# Designing an antibody Fv against a DUF6968 protein

The target is a DUF6968 domain-containing protein from Pseudomonadota: MSTEQDDFQVSLERRLKVQRNPDSIVDIIIQIGYPKWTEPDIEARCPVAIRGDLGRVSDIAGIDPIDAMKNALTFVETYLKQKDSQTKVLWPDGESYF

The starting Fv, with each chain numbered sequentially: VH: QVQLQQPGTDLVKPGASVKLSCKASGYIFTGFFFHWVKQRPGQGLEWIGNIFTELTFSNQNEKFKNKATLTVDKSSSTAYMHLSSLTSEDSAVYYCAIDFDQEVYWGQGTTLTVSS VL: DIVMTQSQKFMSTSVGDRVSVTCKASQNIKNELAWYQQKPGQSPKALIYSASNRQSGVPDRFTGSGSGTDFTLTISDVQSEDLTEYFCEQYYKQPFTFGGGTKLEIK

In silico complex, binder last:
């Protein structure tokens, strides 16, 4: 039996670090699922999580699956930019993400 | 320092609606999640939902989808929660909290009393 | 919904002691677990995020541990102001949910 289960199938993932100060560096994982129609020809939604940080957020809506994915990526970019203005967002090797 | 200001009390009649406010100060208002949490004596804490201040995007507990509506006003740095069709079950302390960069700061709460 | 269980509603302790408050999730939540302190008549205060990281300004005597389904908040060298209520919260899956709380009382 599975002992570990994500709440959606992950299509895209990015591992990052957040540094509040030299002695406080934590891992976060950006996860984006597969966008799917939720109302055929009307609305699609895309799962998103920021593990180690926000956790699971509501699925992000769009007018079709491509739009939902684009809106999900826009949300993540906006959130990370604001986070970087307060703390430092880093690639796993320590390079500045922005 | 982040500070969240909520009115201390609000008294309303059954069947009415109320709009609770949470005014933020001490930081740039954009790019944050505002959470709303309900606390009744003996019921513990219940997460109502949150709203992202930069985009029109919110997450909500299905239990409250016909009860609570979340909005933000960036110009006044204020998050709002509208509660409709009030009953005695809605009498509680309602907290807002801001969640950014894994830090959480709570308002002092608004005590809502629904009484005829 | 993910059920967060704090099996002991009350725990007795003394100033200077070491006490552990437990929280169990109904499914694996990785490390997406927070701990809060709430004093009577006050709003919750965040203590721990990501299961083990202290929020800014939280004294060293508060430590969080665990992952998956079993989590512990340990308070070393208990102070009189620590004799209050503690809640866990999962933010792994919506709706986010809280444990029922554990009140620390003087022995």
């Amino acid at each position: 039996m599975s002992t570990e289960q994500d709440d959606f199938q992950v299509s895209l993932e990015r591992r990052l670090k957040v540094q509040r100060n030299p002695d406080s560096i934590v891992d976060i994982i950006i996860q984006i699922g597969y966008p799917k129609w939720t109302e055929p020809d009307i609305e699609a939604r895309c799962p998103v999580a920021i593990r180690g940080d926000l956790g699971r957020v509501s699925d992000i809506a769009g007018i079709d699956p491509i739009d939902a994915m684009k809106n999900a990526l826009t949300f993540v970019e906006t959130y990370l930019k604001q986070k970087d203005s307060q703390t430092k967002v880093l690639w796993p090797d320590g390079e500045s993400y922005f | 320092q982040v500070q969240l200001q909520q009115p201390g009390t609000d008294l309303v009649k059954p069947g009415a609606s109320v709009k609770l406010s949470c005014k933020a100060s001490g930081y740039i208002f954009t790019g944050f999640f505002f959470h709303w949490v309900k606390q009744r004596p003996g019921q513990g804490l219940e997460w109502i939902g949150n709203i992202f201040t930069e985009l029109t995007f919110s997450n909500q507990n299905e239990k409250f989808k016909n009860k609570a509506t979340l909005t933000v006003d960036k110009s006044s740095s204020t998050a709002y929660m509208h509660l409709s069709s009030l009953t005695s079950e809605d009498s509680a302390v309602y907290y807002c909290a801001i969640d950014f960069d894994q830090e959480v700061y709570w308002g002092q709460g608004t005590t809502l009393t629904v009484s005829s | 919904d993910i059920v967060m269980t704090q099996s002991q509603k009350f725990m007795s302790t003394s100033v200077g002691d070491r006490v552990s408050v437990t929280c169990k999730a109904s499914q694996n939540i990785k490390n997406e677990l927070a701990w809060y302190q709430q004093k009577p008549g006050q709003s919750p205060k965040a203590l721990i995020y990501s299961a083990s990281n202290r929020q800014s300004g939280v004294p060293d005597r508060f430590t969080g541990s665990g992952s998956g389904t079993d989590f512990t908040l340990t308070i070393s060298d208990v102070q009189s102001e620590d004799l209050t209520e503690y809640f866990c919260e999962q933010y792994y899956k919506q709706p986010f949910t809280f444990g029922g709380g554990t009140k620390l009382e003087i022995k």

All structures here are computed, so every effect on binding is a prediction rather than a measurement.

## The heavy-chain CDR3 and the light-chain loops

Should heavy-chain Phe100Tyr be a priority when choosing which binders to make?

No, predicted binding falls. Phe100, in CDR3, rests against target Gln82 and Gln86. Tyrosine adds only a hydroxyl, yet the mutant cannot be placed reliably on the target, so no new contacts are available to explain the loss. The starting design remains the template, the best design so far and the one on which the next mutant is built.

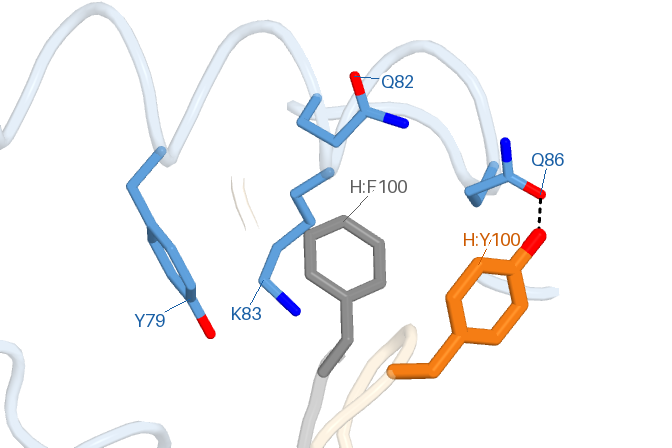
Heavy-chain Phe100Tyr beside target Tyr79, Gln82, Lys83 and Gln86, with the old side chain gray, the new one orange and target residues blue. The close-ups each come from a single predicted structure, whose polar contacts are dashed; a bond that most other predictions lack is treated as absent in the text.

Does heavy-chain Phe57Met + light-chain Glu32Tyr gain or lose affinity compared with the template?

It is predicted to lose a great deal. In the template, heavy-chain Phe57 covers target Ser58, Ile60 and Phe75, while light-chain Glu32 forms a salt bridge with target Arg51 and a hydrogen bond to the backbone of target Gly52. The mutant has no dependable binding geometry. A neutral tyrosine cannot preserve the salt bridge, which is a plausible cause, but the methionine may also contribute. Neither is kept.

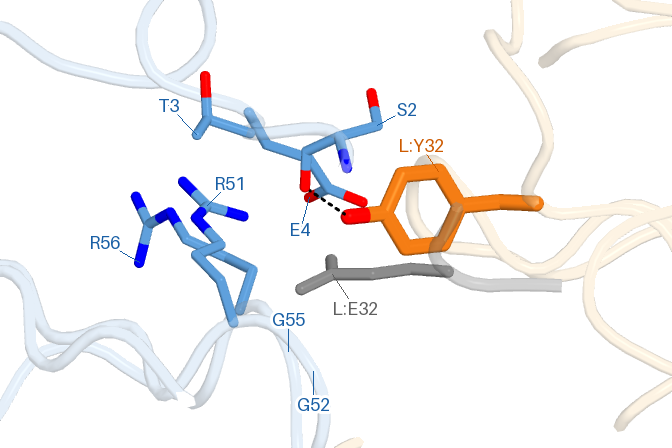
Light-chain Glu32Tyr near target Arg51, Gly52, Gly55 and Arg56.

Would light-chain Ser56Leu + Phe96Tyr be a stronger or a weaker candidate for binding?

Neither, as it is modelled to be about equivalent. Light-chain position 56 only grazes target Arg20 with either side chain. Light-chain Phe96 lies against target Arg56, whereas Tyr96 just brushes that residue and target Leu54. Heavy-chain Asp101 also loses its salt bridge with target Arg20. These small rearrangements appear to cost little overall, and the template stands.

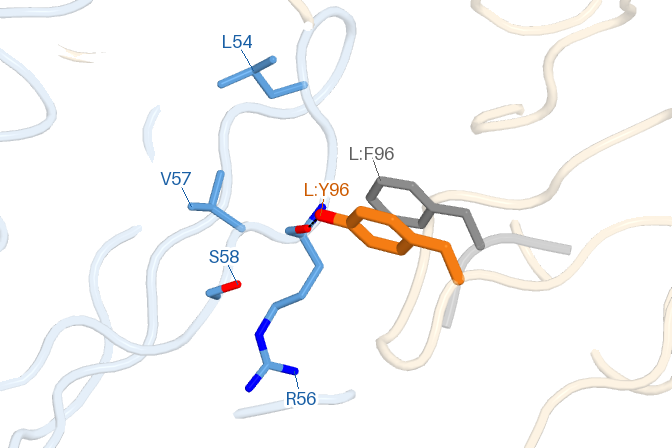
Light-chain Phe96Tyr with target Leu54, Arg56, Val57 and Ser58.

Is heavy-chain Phe29Asn + Gln102Phe worth prioritizing?

Yes, predicted binding rises. Gln102 touches target Asp53 and hydrogen-bonds to the backbone of target Gly52. Phe102 gives up that bond but reaches a broader patch of the target: Val18, Arg20, Val26, Asp53 and Lys83. Valines and the long aliphatic stems of arginine and lysine make good surroundings for an aromatic ring.

Elsewhere, heavy-chain Phe52 leaves target Thr78, and heavy-chain Asp101 loses its salt bridge with target Lys83. Heavy-chain position 29 makes no lasting target contact before or after, so the new ring is the likelier source of the gain, although it is not tested alone. Both substitutions enter the template.

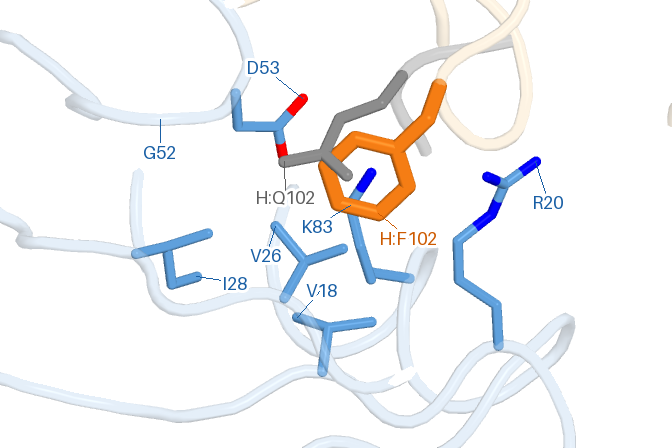
Heavy-chain Gln102Phe among target Val18, Arg20, Val26, Ile28, Asp53 and Lys83.

Is affinity gained or lost with light-chain Tyr92Asn?

It is lost, according to the prediction. Tyr92 holds target Arg51 through both a backbone hydrogen bond and packing. Asparagine keeps the bond, which needs no particular side chain, but loses the packing. Light-chain Lys93 also parts from target Asp7, and light-chain Lys30 comes close to the similarly charged target Arg51. A new contact between light-chain Gln94 and target Val57 does not appear to compensate. The ring seems to matter, and Tyr92 stays.

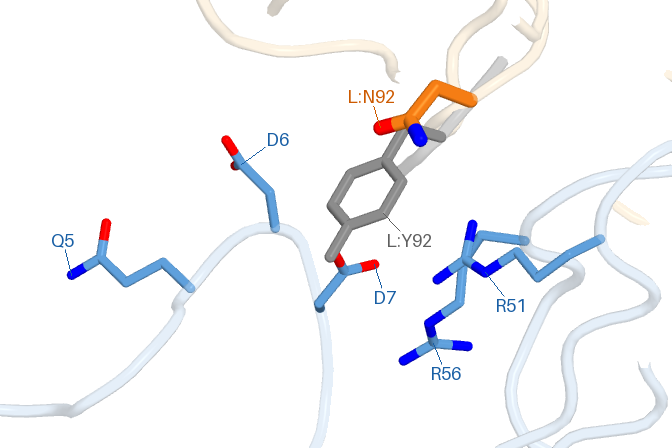
Light-chain Tyr92Asn near target Asp6, Asp7, Arg51 and Arg56.

## Around target Phe75, Arg20 and Arg56

Would heavy-chain Phe33Tyr + Phe52Leu + Phe57Leu + light-chain Asn28Thr make a stronger or a weaker binder?

A weaker one, the prediction suggests. All three heavy-chain phenylalanines meet target Phe75, a hydrophobic residue on a helix. The leucines still reach it, and Leu57 retains target Ile60 while losing target Val57. Tyr33 keeps target Leu54 but no longer reaches Phe75. Light-chain Thr28 adds only a glancing contact with target Gln5. Thinner coverage of target Phe75 may explain the decline, but no single substitution can be blamed. The template is unchanged.

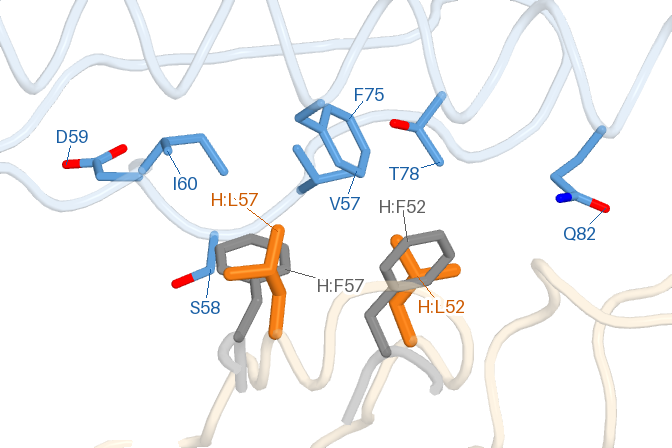
Heavy-chain Phe57Leu + Phe52Leu with target Val57, Ile60, Phe75 and Thr78.

Should heavy-chain Glu103Lys move up the list of binders to make?

No, it should move down, because computed binding falls. Glu103 forms a salt bridge with target Arg20, while Lys103 finds no stable partner on the target. Reversing the charge removes an attraction and may add repulsion, which suggests that this position needs an acid. The template keeps Glu103.

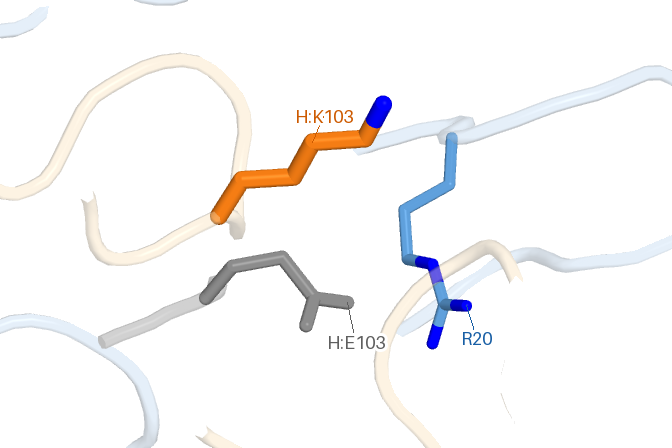
Heavy-chain Glu103Lys and target Arg20.

Compared with the template, does light-chain Tyr91Ser + Lys93Asp gain or lose affinity?

It loses predicted affinity. Ser91 preserves the backbone-to-backbone hydrogen bond with target Arg56 but no longer covers target Leu54 and Gly55 as the tyrosine does. Asp93 trades the lysine's contact with target Asp7 for a salt bridge with target Arg56. One reading is that the new ion pair cannot repay the lost aromatic packing, though the two effects are not separated. Both substitutions are dropped.

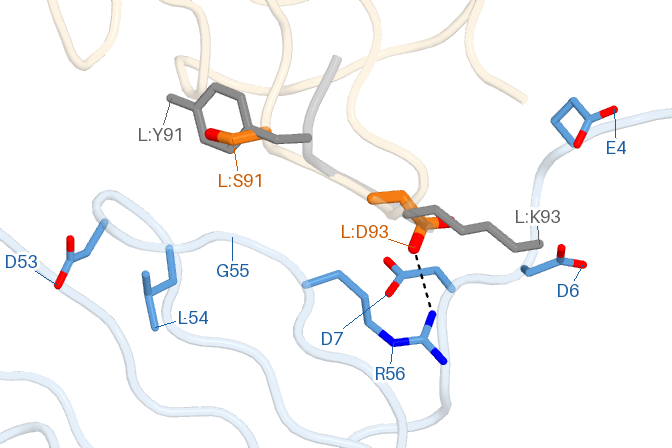
Light-chain Tyr91Ser + Lys93Asp with target Asp7, Leu54, Gly55 and Arg56.

Is light-chain Gln94Leu a stronger or a weaker candidate?

It looks stronger in the model. Gln94 lies against target Arg56 and hydrogen-bonds to its backbone. Leucine gives up the bond, stays against Arg56 and extends to target Ser58, while heavy-chain Phe33 loses touch with target Leu54. A polar amide must shed water to enter an interface, so a nonpolar side chain of similar size may fill this spot at lower cost. Leu94 joins the template.

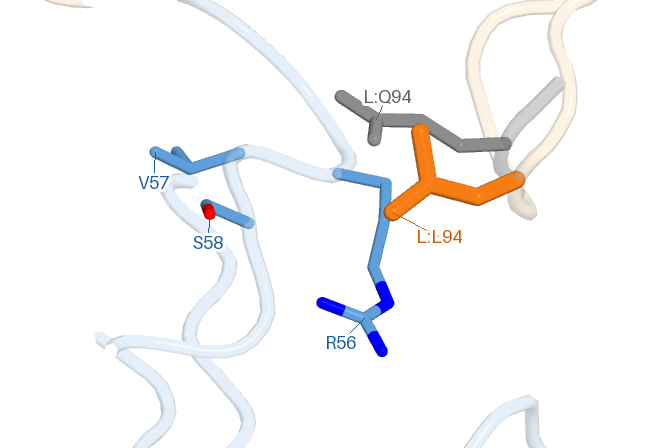
Light-chain Gln94Leu beside target Arg56, Val57 and Ser58.

## Target Arg51 and the neighboring loop

Does heavy-chain Ile28Thr + Phe57Ile + Phe102Leu + light-chain Glu32Asp deserve priority?

No, binding is expected to fall. The Fv shifts on the target, and heavy-chain Leu102 sits by target Gly52 with a backbone hydrogen bond to target Asp53. The ring's contacts with target Val18, Arg20, Val26 and Lys83 are gone.

Heavy-chain Ile57 retains target Ile60 and Phe75 but not Asn71, and heavy-chain position 28 stays clear of the target. Light-chain Asp32 keeps only the salt bridge with target Arg51. Vacating the Phe102 patch is the most conspicuous change and a likely cause, but it is not isolated. The template stands.

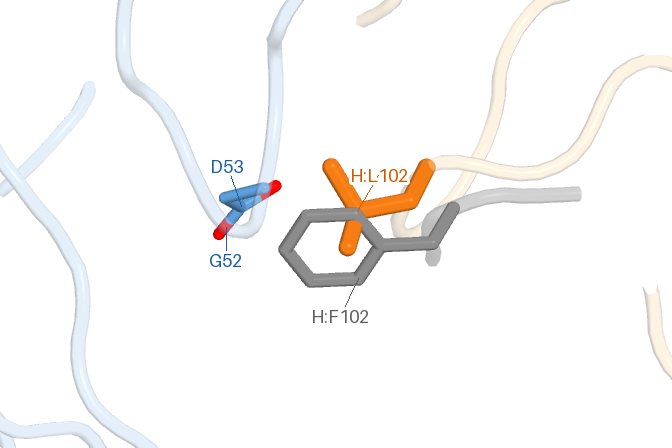
Heavy-chain Phe102Leu near target Gly52 and Asp53, with the old binder laid onto the new pose.

Does light-chain Tyr92Asn + Phe96Asp gain or lose affinity?

Its computed affinity drops sharply. Asn92 keeps its backbone hydrogen bond to target Arg51, but loses the tyrosine's packing against target Asp7 and Arg51 and its bond to the Asp7 backbone. Asp96 might be expected to pair with target Arg56, which Phe96 touches, yet it makes no persistent contact. An opposite charge nearby does not guarantee a salt bridge. Removing both rings probably compounds the damage, and neither substitution is kept.

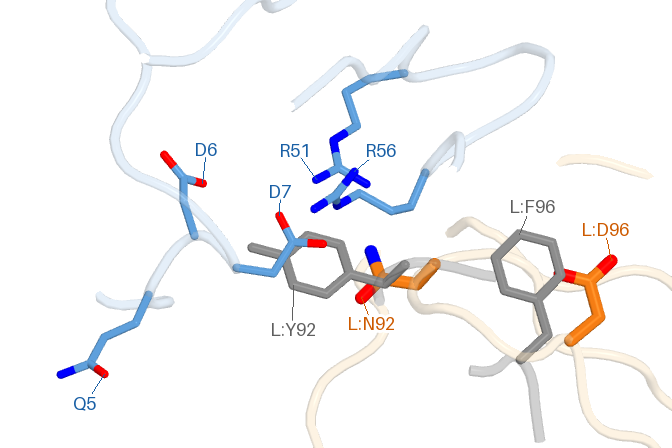
Light-chain Tyr92Asn + Phe96Asp with target Asp7, Arg51 and Arg56.

Would heavy-chain Phe52Tyr + Phe100Tyr + Glu103Asp + light-chain Glu32Asp bind more strongly or more weakly?

More strongly, by prediction. Each substitution preserves its chemical class. Heavy-chain Tyr52 stays on target Phe75 and adds a hydrogen bond to target Gln82, while heavy-chain Tyr100 still meets target Gln86. The shorter acids keep their salt bridges, heavy-chain Asp103 with target Arg20 and light-chain Asp32 with target Arg51, although Asp32 loses the glutamate's other contacts. New hydrogen bonds also join light-chain Gln27 to the backbone of target Gln5 and light-chain Ser56 to target Arg20.

The added bonds may account for the gain, but credit belongs to the group. Phe100Tyr alone is unfavorable in the starting design, so either its context matters or its companions outweigh it. All four substitutions pass into the template.

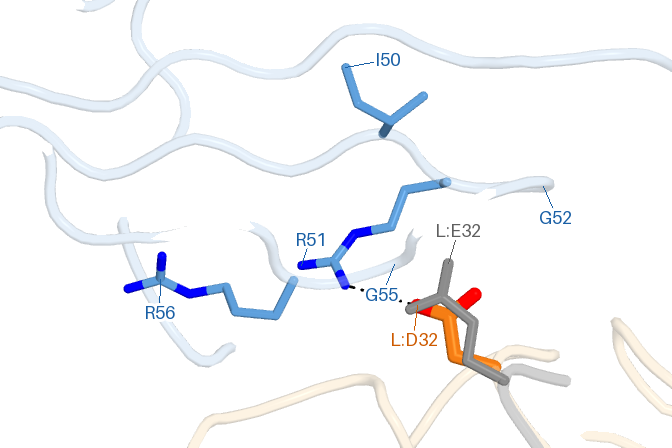
Light-chain Glu32Asp near target Arg51, Gly52, Gly55 and Arg56.

## The heavy-chain CDR2 and both CDR3 loops

Should heavy-chain Tyr52Ser + Asn59Trp be prioritized?

There is no particular reason to, since predicted binding is about the same. Ser52 loses the contacts with target Phe75 and Gln82. Trp59 still touches target Ser58 but lacks the asparagine's hydrogen bonds to that residue and to the backbone of target Val57. Meanwhile, heavy-chain Phe32 settles against target Tyr79 and Gln82, which may offset these losses. The template is retained.

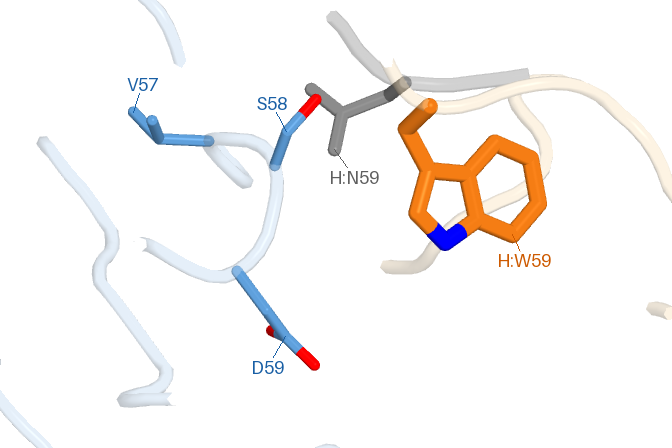
Heavy-chain Asn59Trp beside target Val57, Ser58 and Asp59.

Is affinity gained or lost with heavy-chain Tyr52Ser + Tyr100Phe + Asp101Tyr + light-chain Tyr92Leu?

A large loss is predicted. In the template, heavy-chain Tyr52 meets target Phe75 and Gln82, heavy-chain Tyr100 meets target Gln86, and the backbone of heavy-chain Asp101 bonds to target Arg20. Light-chain Tyr92 engages target Asp6, Asp7 and Arg51. The mutant's placement is too uncertain to show which contacts survive. Earlier mutants cast suspicion on removing Tyr92, and a bulky Tyr101 may also fit poorly, but the cause is unresolved. Nothing is carried forward.

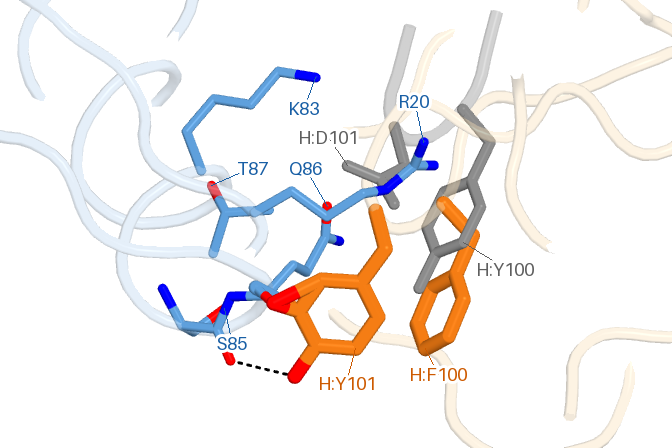
Heavy-chain Asp101Tyr + Tyr100Phe with target Arg20, Lys83, Gln86 and Thr87.

Would light-chain Tyr92Arg + Leu94Gly be a stronger or a weaker candidate?

It appears far weaker in the model. Arg92 still touches target Arg51, but this brings positive charges together, and the contacts with target Asp6 and Asp7 disappear. Gly94 has no side chain to replace the leucine against target Arg56. Repulsion and lost packing probably both contribute, despite a new hydrogen bond from heavy-chain Tyr100 to target Gln86. The template stays as it is.

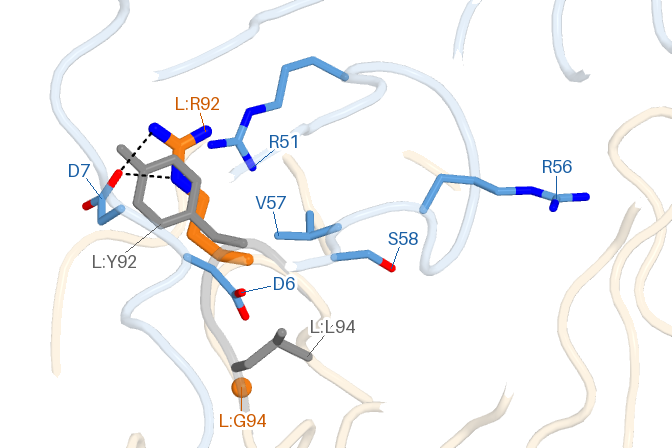
Light-chain Tyr92Arg + Leu94Gly with target Asp6, Asp7, Arg51 and Arg56.

Is heavy-chain Phe57Ile + light-chain Asn31Ser one to prioritize?

Yes, modelled binding rises. Heavy-chain Ile57 keeps the hydrophobic partners, target Ile60 and Phe75, and lets go of target Val57 and Ser58. Light-chain position 31 has no consistent target contact in either form. A branched aliphatic side chain suits the remaining partners, but the contacts do not explain the improvement. Both substitutions are kept.

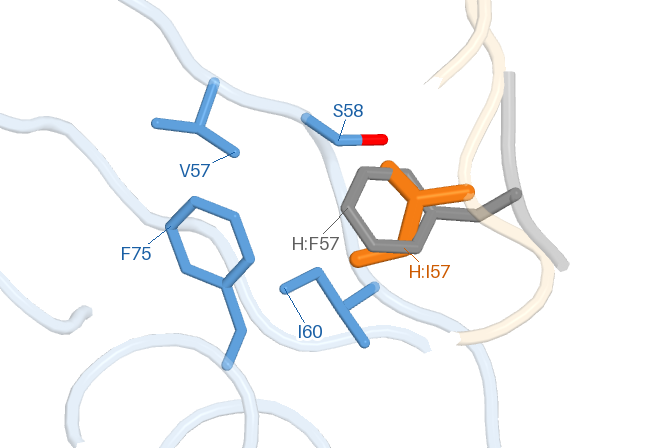
Heavy-chain Phe57Ile with target Val57, Ser58, Ile60 and Phe75.

## The whole interface

This last mutant is the best design overall and is predicted to bind far better than the start. It carries heavy-chain Phe29Asn + Phe52Tyr + Phe57Ile + Phe100Tyr + Gln102Phe + Glu103Asp and light-chain Asn31Ser + Glu32Asp + Gln94Leu.

Its sequence is: VH: QVQLQQPGTDLVKPGASVKLSCKASGYINTGFFFHWVKQRPGQGLEWIGNIYTELTISNQNEKFKNKATLTVDKSSSTAYMHLSSLTSEDSAVYYCAIDYDFDVYWGQGTTLTVSS VL: DIVMTQSQKFMSTSVGDRVSVTCKASQNIKSDLAWYQQKPGQSPKALIYSASNRQSGVPDRFTGSGSGTDFTLTISDVQSEDLTEYFCEQYYKLPFTFGGGTKLEIK

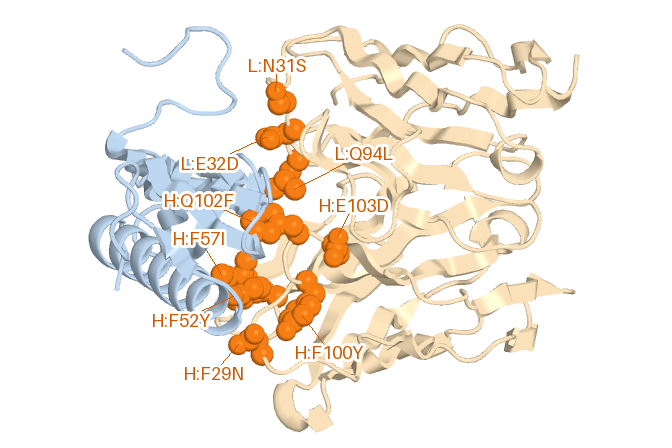
The final complex, with the target pale blue, the binder pale orange and side chains that differ from the start as orange spheres.

The predictions favor acids facing target Arg20 and Arg51, supplied by heavy-chain position 103 and light-chain position 32 respectively. Either glutamate or aspartate forms each salt bridge. They also favor a phenylalanine at heavy-chain position 102, spanning the target patch around Val18, Val26 and Ile28.

Along the target's stretch from Arg51 to Arg56, the preferred designs keep the rings of light-chain Tyr91, Tyr92 and Phe96 and add a nonpolar Leu94. Single substitutions support positions 92 and 94, while the evidence for the others comes from combinations. Target Phe75 is best served by hydrophobic cover from heavy-chain Phe33, Tyr52, Leu55 and Ile57, though positions 52 and 57 need not always be aromatic.

The predictions argue against placing positive charges opposite target Arg20 or Arg51, shrinking the ring at heavy-chain position 102, or trading the light-chain CDR3 aromatics for small polar residues, even when a new salt bridge seems within reach.